Nanobody mutations against an AraC effector-binding domain

The target is a bacterial AraC effector-binding domain-containing protein: MGENRMVSIRIERKEAFNVIGAKTWIPGTDNNAFGEFWKRCHQEGDIEKIKKFNTMKKSSQTKSAILGLSCTEKDPSVRSFYFYIAVETDEISNQGEYEVYRVKPYEWAIFTCDGHDINALMECEMHAWAEWLPNNSLYEHDNGPELEVYFDENKIEYWLPIRRKEQ

The starting nanobody, numbered sequentially like the target, is: QVQLVESGGGLVQAGGSLRLSCAASGFTLIVFDSHWYRQAPGKEREWVAAIPARSDVTHYADSVKGRFTISRDNAKNTVYLQMNSLKPEDTAVYYCNVQHGKFGPGSYDYWGQGTQVTVSA

Co-folded model of the target and the binder:
């Protein structure tokens, strides 16, 4: 009850969509790489530049959210991967220093926590990996990207790709 | 109230074994990269072993490969370091460290207080 009231969960099938953004390599267990990349992108004005590529369509999957996109390798046990700070876009080609990445269609477990800071997002991740996945009889982790989704109203979501277990 | 508490250190003869434990409270280890470090008197702290978040792939410093094994028990929220074939040069204070920085501009970096390992000739 009170311990988990901060985390809500929904499952949604999403169509493919493109994102465009700044890209960095995460070299495994270097936890500073994420924070340093966000800091640099803010300092150099990349966030505002990237936002200009967010063109709204009827079928937008993430609307105007700023996205942190972790592109897991085919073997998620190796935690070295590319990370993007991005927005959803209609662009199909790279734009200067910004790269397009196509997010495939997935079924998503979408976790939302009360609050809109890093602690809220970490609570979502902990709930997903410590409670929801281990106790779920229907779904397992799919091998796809994970998203941090930052909405205009300071609403934060954690998107985890899932697939149904053998039926 | 995040806390890491190491235990299992002690005095052991060369060639012996010890198992260190690092019990975590206030957070869940599965989403953190977990590490063991050690520091001998008068030397800089050195990295020993790692087990990444959500993974059983383990990593070791060259000086301990084949002798030390890091593991994690998610049910007990505890990280272990099994130390075999101990040598006098393994004498140090051993520290548990966990790190999380995947989301946003911030990171979490927590250290235990350490446990002494002394290996006699």
């Amino acid at each position: 009850m009170g311990e988990n009231r901060m985390v809500s969960i929904r499952i949604e099938r999403k169509e493919a969509f493109n994102v465009i953004g700044a890209k960095t390599w995460i070299p495994g267990t270097d936890n500073n790489a994420f924070g340093e990349f966000w800091k640099r992108c803010h300092q150099e004005g990349d966030i505002e530049k990237i936002k200009k590529f967010n063109t709204m369509k009827k079928s937008s999957q993430t609307k105007s959210a700023i996205l942190g996109l972790s592109c897991t390798e085919k073997d998620p046990s190796v935690r070295s991967f590319y990370f993007y700070i991005a927005v959803e876009t209609d662009e199909i080609s790279n734009q200067g220093e910004y790269e397009v990445y196509r997010v495939k269609p997935y079924e998503w477990a979408i976790f939302t926590c009360d609050g809109h800071d890093i602690n809220a997002l970490m609570e979502c991740e902990m709930h997903a990996w410590a409670e929801w996945l281990p106790n779920n009889s229907l779904y397992e982790h799919d091998n796809g990207p994970e998203l941090e989704v930052y909405f205009d109203e300071n609403k934060i979501e954690y998107w985890l790709p899932i697939r149904r277990k053998e039926q | 109230q995040v806390q890491l508490v190491e235990s299992g250190g002690g005095l052991v003869q060369a060639g012996g074994s010890l198992r260190l434990s690092c019990a975590a409270s206030g957070f869940t280890l599965i989403v953190f990269d977990s590490h063991w470090y050690r520091q001998a008197p008068g030397k800089e702290r050195e990295w020993v072993a790692a087990i990444p978040a959500r993974s059983d792939v383990t990593h070791y410093a060259d000086s301990v490969k084949g002798r030390f094994t890091i593991s994690r028990d998610n049910a007990k929220n505890t990280v272990y370091l099994q130390m075999n074939s101990l040598k006098p040069e393994d004498t140090a204070v051993y520290y548990c460290n966990v790190q999380h920085g995947k989301f946003g501009p911030g990171s979490y970096d927590y250290w235990g207080q350490g446990t002494q390992v002394t290996v006699s000739a």

All structures and effects on binding are computed predictions, not measurements.

How does H35Y/G101R/F103V/Y108F, spanning CDR1 and CDR3, compare with the starting nanobody?

Result: It is superior by the score and becomes the parent sequence. The binder shifts, and R101 packs against target N31 and F34, which glycine only grazed, and hydrogen-bonds to the target's R79 backbone. V103 trades target L121, E125, E148 and Y158 for I118 and M122. F108 keeps target M122 but loses the hydrogen bond to N119, while Y35 makes little contact. Individual contributions cannot be separated here.

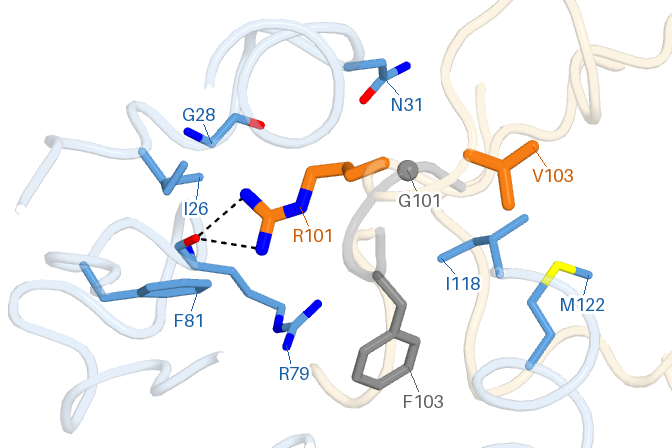
G101R and F103V (old side chains gray, new orange) with target N31, R79, I118 and M122 (blue). Each close-up shows one of several predicted models, with close polar atoms joined by dashes; the discussion ignores those that don't recur across predictions.

What does R54Q in CDR2 do?

Result: It is predicted to be severely damaging. R54 lies against target W129 and forms a salt bridge with E146, despite the nearby positive charge of R79. The variant has no reliable pose. Glutamine is shorter and neutral, so arginine's reach and charge probably matter.

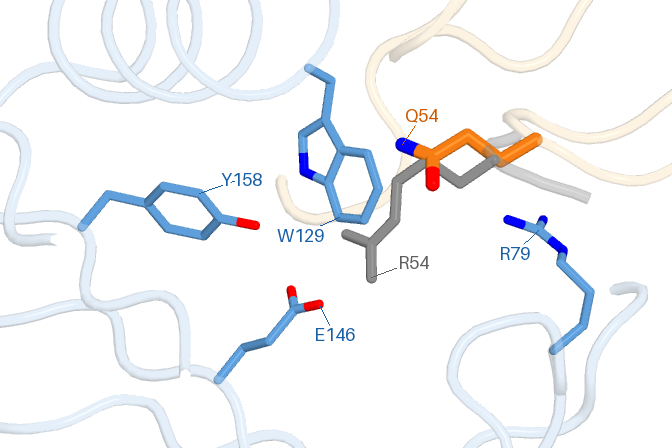
R54Q with target R79, W129, E146 and Y158.

What happens when R101G restores glycine in CDR3?

Result: The variant is inferior by the score. Packing on target N31 and F34 fades, the hydrogen bond to the R79 backbone disappears, and the binder moves. This isolates one of the earlier mutations: arginine serves better than glycine here, perhaps by filling space or limiting loop flexibility.

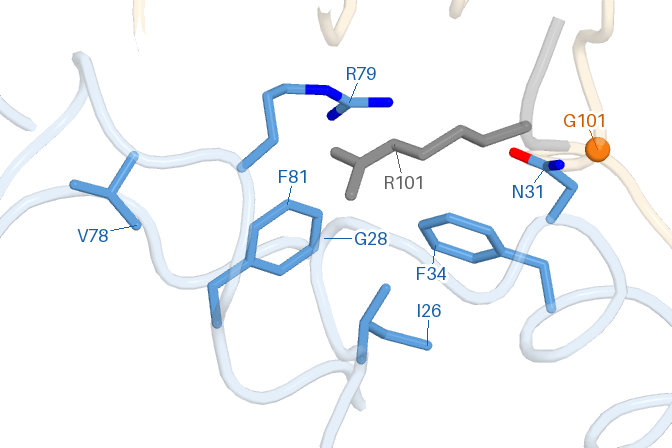
R101G with target N31, F34 and R79.

How does V103Y in CDR3 fare?

Result: It is expected to help, and the variant becomes the parent sequence. Valine touched target I118 and M122; tyrosine packs on I118 and L121 and hydrogen-bonds to E148. A ring tipped with a hydroxyl seems well suited to a hydrophobic patch bordered by an acid. As the pose adjusts, binder D33 also forms a salt bridge with target R79.

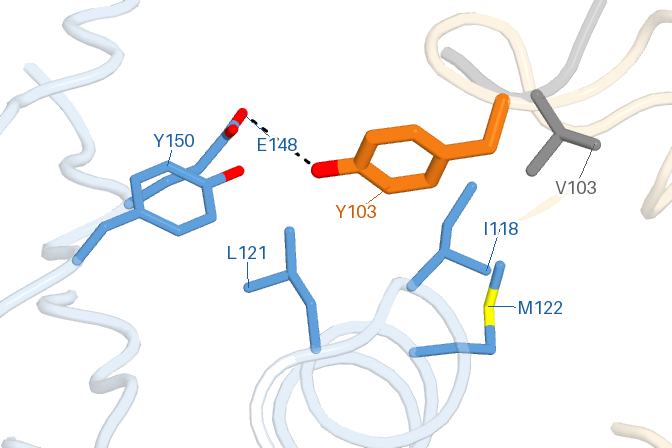
V103Y with target I118, L121, M122 and E148.

What is the effect of V31P/Y35I in CDR1?

Result: The pair is expected to hurt badly. In the parent sequence, V31 rests on target E125, M126 and W129, and Y35 hydrogen-bonds to target N31. No trustworthy pose emerges for the variant. Proline may distort the loop, and isoleucine cannot make that hydrogen bond, so either could be responsible.

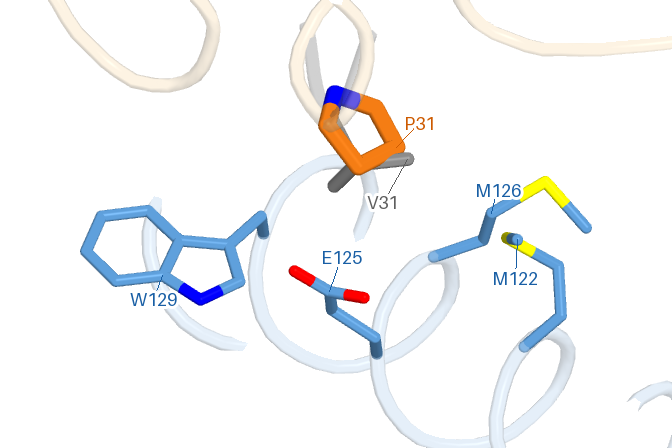
V31P, overlaid on the parent pose, with target E125, M126 and W129.

Where does F32V/R101S/Y103F/P105F, in CDR1 and CDR3, rank?

Result: By the score, it is inferior to the parent sequence. V32 scarcely reaches target M122, and S101 gives up arginine's packing and backbone hydrogen bonds. F103, with no hydroxyl for target E148, moves toward H116, D117, Y150 and I156 in a shifted pose. F105, like proline, makes little contact. Several of these losses may contribute.

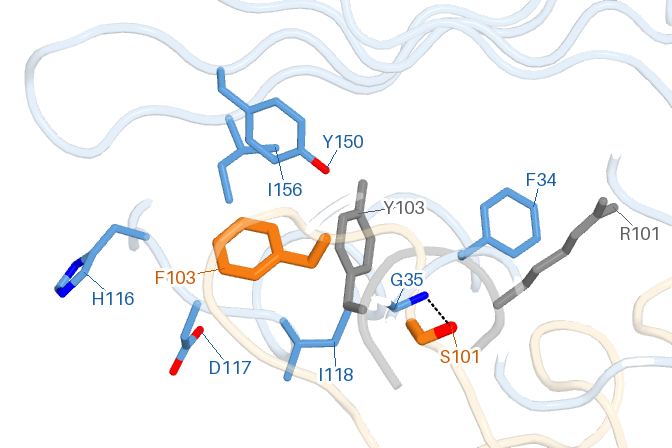
Y103F and R101S, with the old binder overlaid on the new pose, near target F34, H116, I118 and Y150.

What does P105L in CDR3 do alone?

Result: It is predicted to be damaging. Proline only brushed target N31 and N32, whereas leucine packs on H116, D117 and Y150. Meanwhile, binder F108 loses target I118 and N119. Proline may hold the loop in a useful shape that the new contacts cannot make up for.

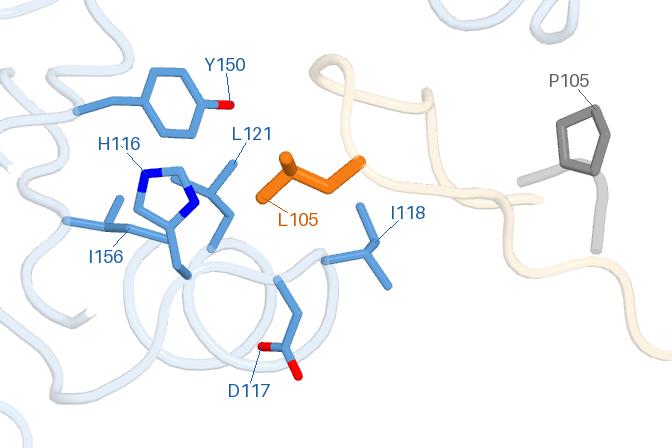
P105L, with the old binder overlaid on the new pose, near target H116, D117 and Y150.

How does D33R/Y35R/R101K/Y103K, in CDR1 and CDR3, perform?

Result: It is far inferior by the score, and its pose is uncertain. D33R puts a positive charge where aspartate paired with target R79. The variant also replaces the side chains that hydrogen-bonded to target N31 (Y35), the P27 and R79 backbone (R101) and E148 (Y103). Charge repulsion is a plausible cause, though untested alone.

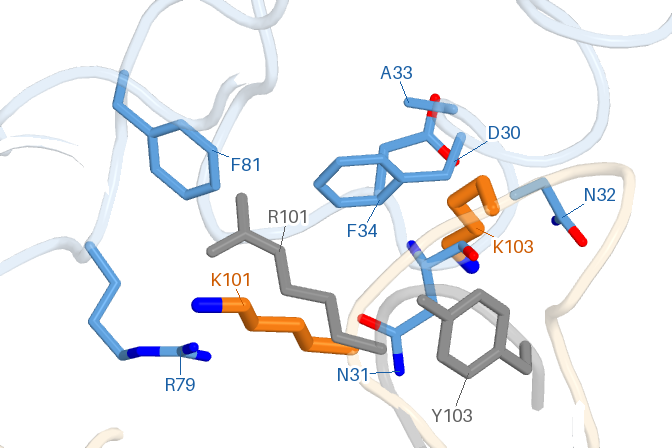
R101K and Y103K, overlaid on the parent pose, with target N31, F34 and R79.

What follows from R54F/F108W, in CDR2 and CDR3?

Result: A large loss is predicted, with no dependable pose. Phenylalanine cannot reproduce R54's salt bridge to target E146 or its hydrogen bond to Y158, which fits the outcome of R54Q. Tryptophan might also crowd target I118, N119 and M122, where F108 sat.

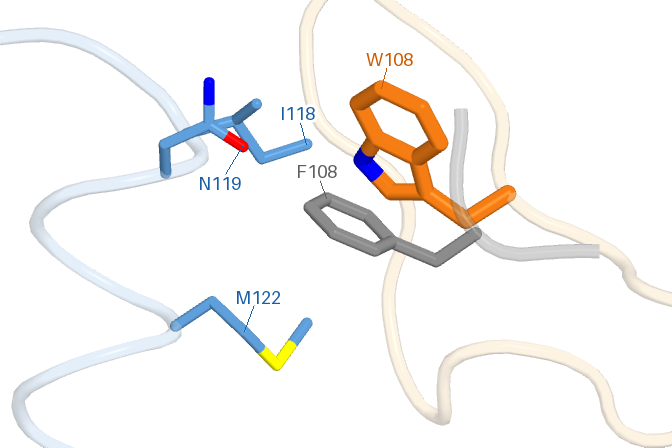
F108W, overlaid on the parent pose, with target I118, N119 and M122.

What about P52L/R101P, in CDR2 and CDR3?

Result: The pair is predicted to be advantageous and is carried into the parent sequence. Position 52 moves its packing from target R79 to the hydrophobic V78. P101 packs on R79 without arginine's hydrogen bonds, and binder Y35 loses its bond to target N31. Proline removes a positive charge beside R79 and, unlike glycine, stiffens the loop. That may offset the lost bonds, although leucine could account for the gain.

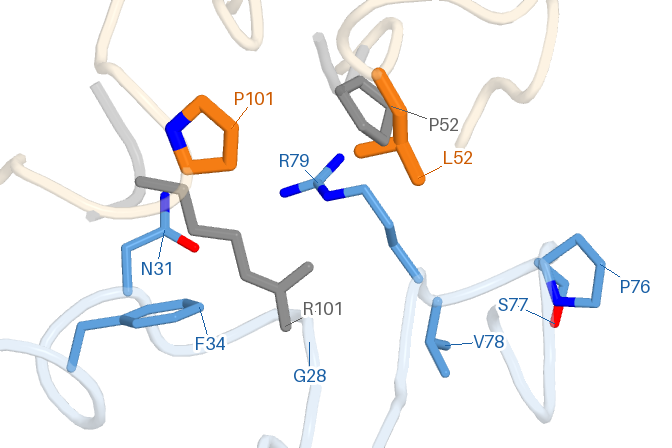
R101P and P52L with target N31, F34, V78 and R79.

How does F32S/L52M/V57I/F108M, across all three CDRs, compare?

Result: It is expected to hurt greatly, and the binder cannot be placed with confidence. The mutations remove the F32 and F108 rings from target M122 and alter the side chains resting on V78 (L52) and S77 (V57). Lost hydrophobic cover on M122 is a likely but unproven explanation.

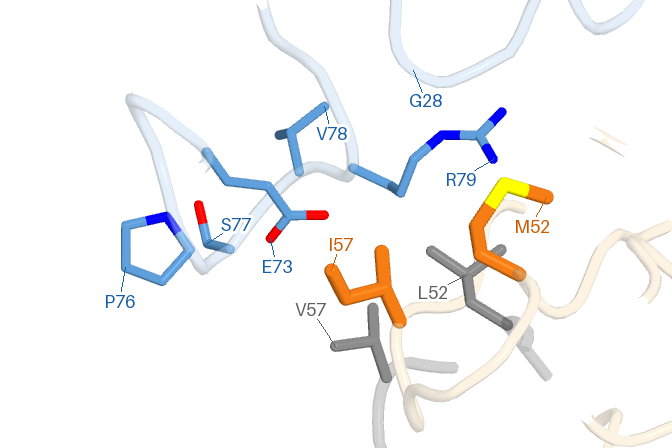
V57I and L52M with target S77, V78 and R79.

What comes of T28S/H100N/G104N/F108V, in CDR1 and CDR3?

Result: The score places it far below the parent sequence. H100 packed on target M122 and hydrogen-bonded to E125, which N100 hardly reaches. In the shifted pose, S28 moves from target A130 to M126, N104 gains contact with W38, and V108 retains I118 and M122. Binder R54 also loses its salt bridge to E125, so weaker engagement of this acid may be part of the cost.

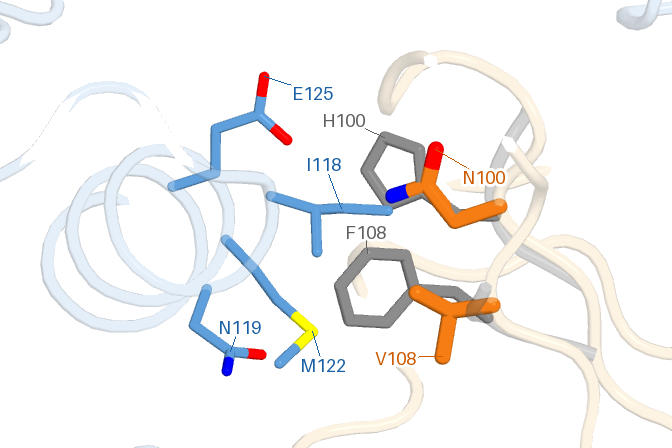
F108V and H100N with target I118, M122 and E125.

How does K102S/Y103I in CDR3 fare?

Result: This variant is predicted to be very damaging. S102 still touches target F34 but loses lysine's hydrogen bond to S70 and salt bridge to E148. I103 leaves target I118, L121, M122 and E148 for F34 and a backbone hydrogen bond to W38. Both residues thus abandon E148, which probably contributes.

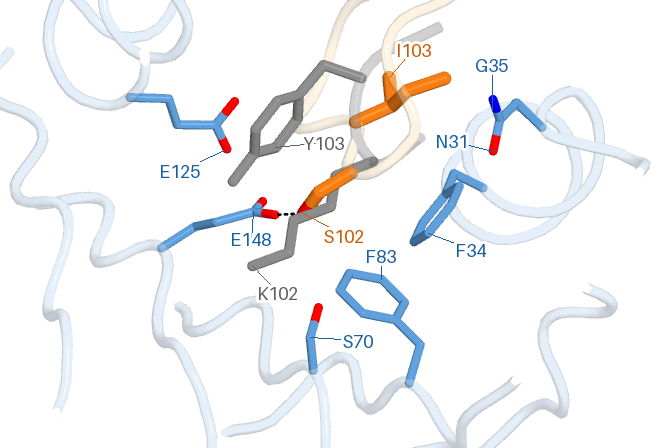
Y103I and K102S, with the old binder overlaid on the new pose, near target F34, S70 and E148.

What is the effect of V31I/G104F, in CDR1 and CDR3?

Result: It is much inferior by the score. I31 keeps target E125 and W129 and adds M126, while F104, like glycine, finds no lasting partner. Binder Y103 loses its hydrogen bond to target E148. The contacts only partly explain so large a drop; the loop may need glycine's flexibility at 104.

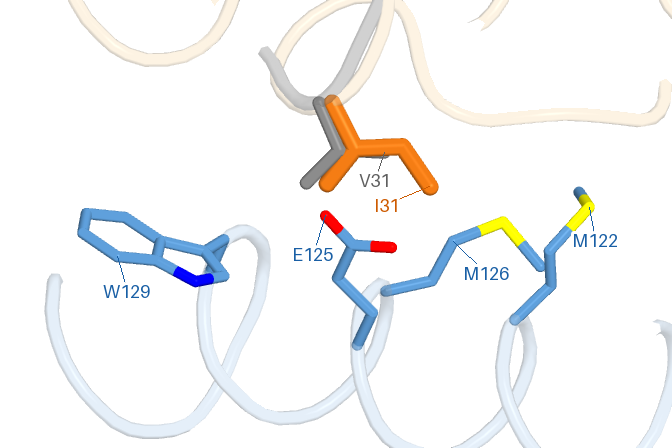
V31I with target E125, M126 and W129.

What does F27D in CDR1 do?

Result: It is expected to hurt severely. Phenylalanine made only glancing contact with target M126. Aspartate packs against it but brings a negative charge close to target E123. Repulsion may explain the drop, as may the loss of a ring that often supports the CDR1 fold.

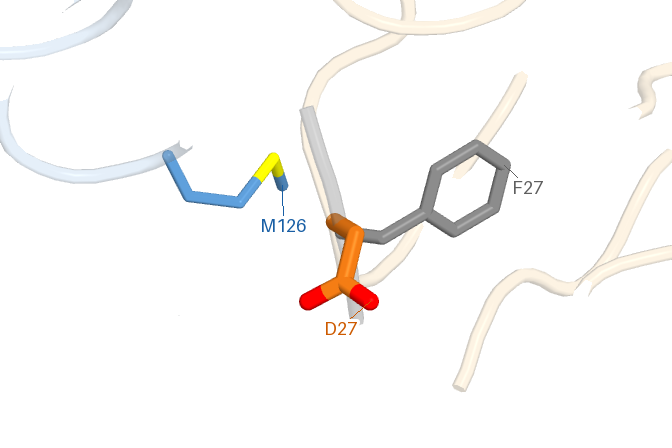
F27D with target M126.

The best design overall carries H35Y/P52L/G101P/F103Y/Y108F. It is far superior to the start by the score, and its interface is predicted with confidence: QVQLVESGGGLVQAGGSLRLSCAASGFTLIVFDSYWYRQAPGKEREWVAAILARSDVTHYADSVKGRFTISRDNAKNTVYLQMNSLKPEDTAVYYCNVQHPKYGPGSFDYWGQGTQVTVSA

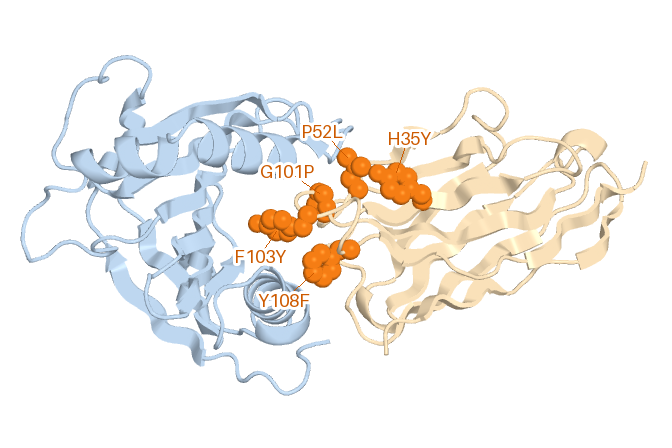
The final complex, target pale blue and binder pale orange, with side chains that differ from the start as orange spheres.

The predictions favor a binder that covers the target's hydrophobic helical surface and pairs with the acids beside it. Binder F32, H100, Y103 and F108 surround target M122, with Y103 also reaching I118 and L121, while I30 and V31 lie on W129. The best-supported choices are arginine at 54, bridging target E125 and E146, and tyrosine at 103, hydrogen-bonding to E148. Lysine at 102 also engages E148, and histidine at 100 engages E125, though neither was tested alone. At the target's S77 to R79 loop, the favored design offers aspartate at 33 and nonpolar side chains at 52, 57 and 101.

The predictions disfavor glutamine at 54, glycine at 101, leucine in place of P105 and an acid at 27. Combined mutations also suggest avoiding a positive charge at 33, smaller side chains over target M122 and replacement of binder G104.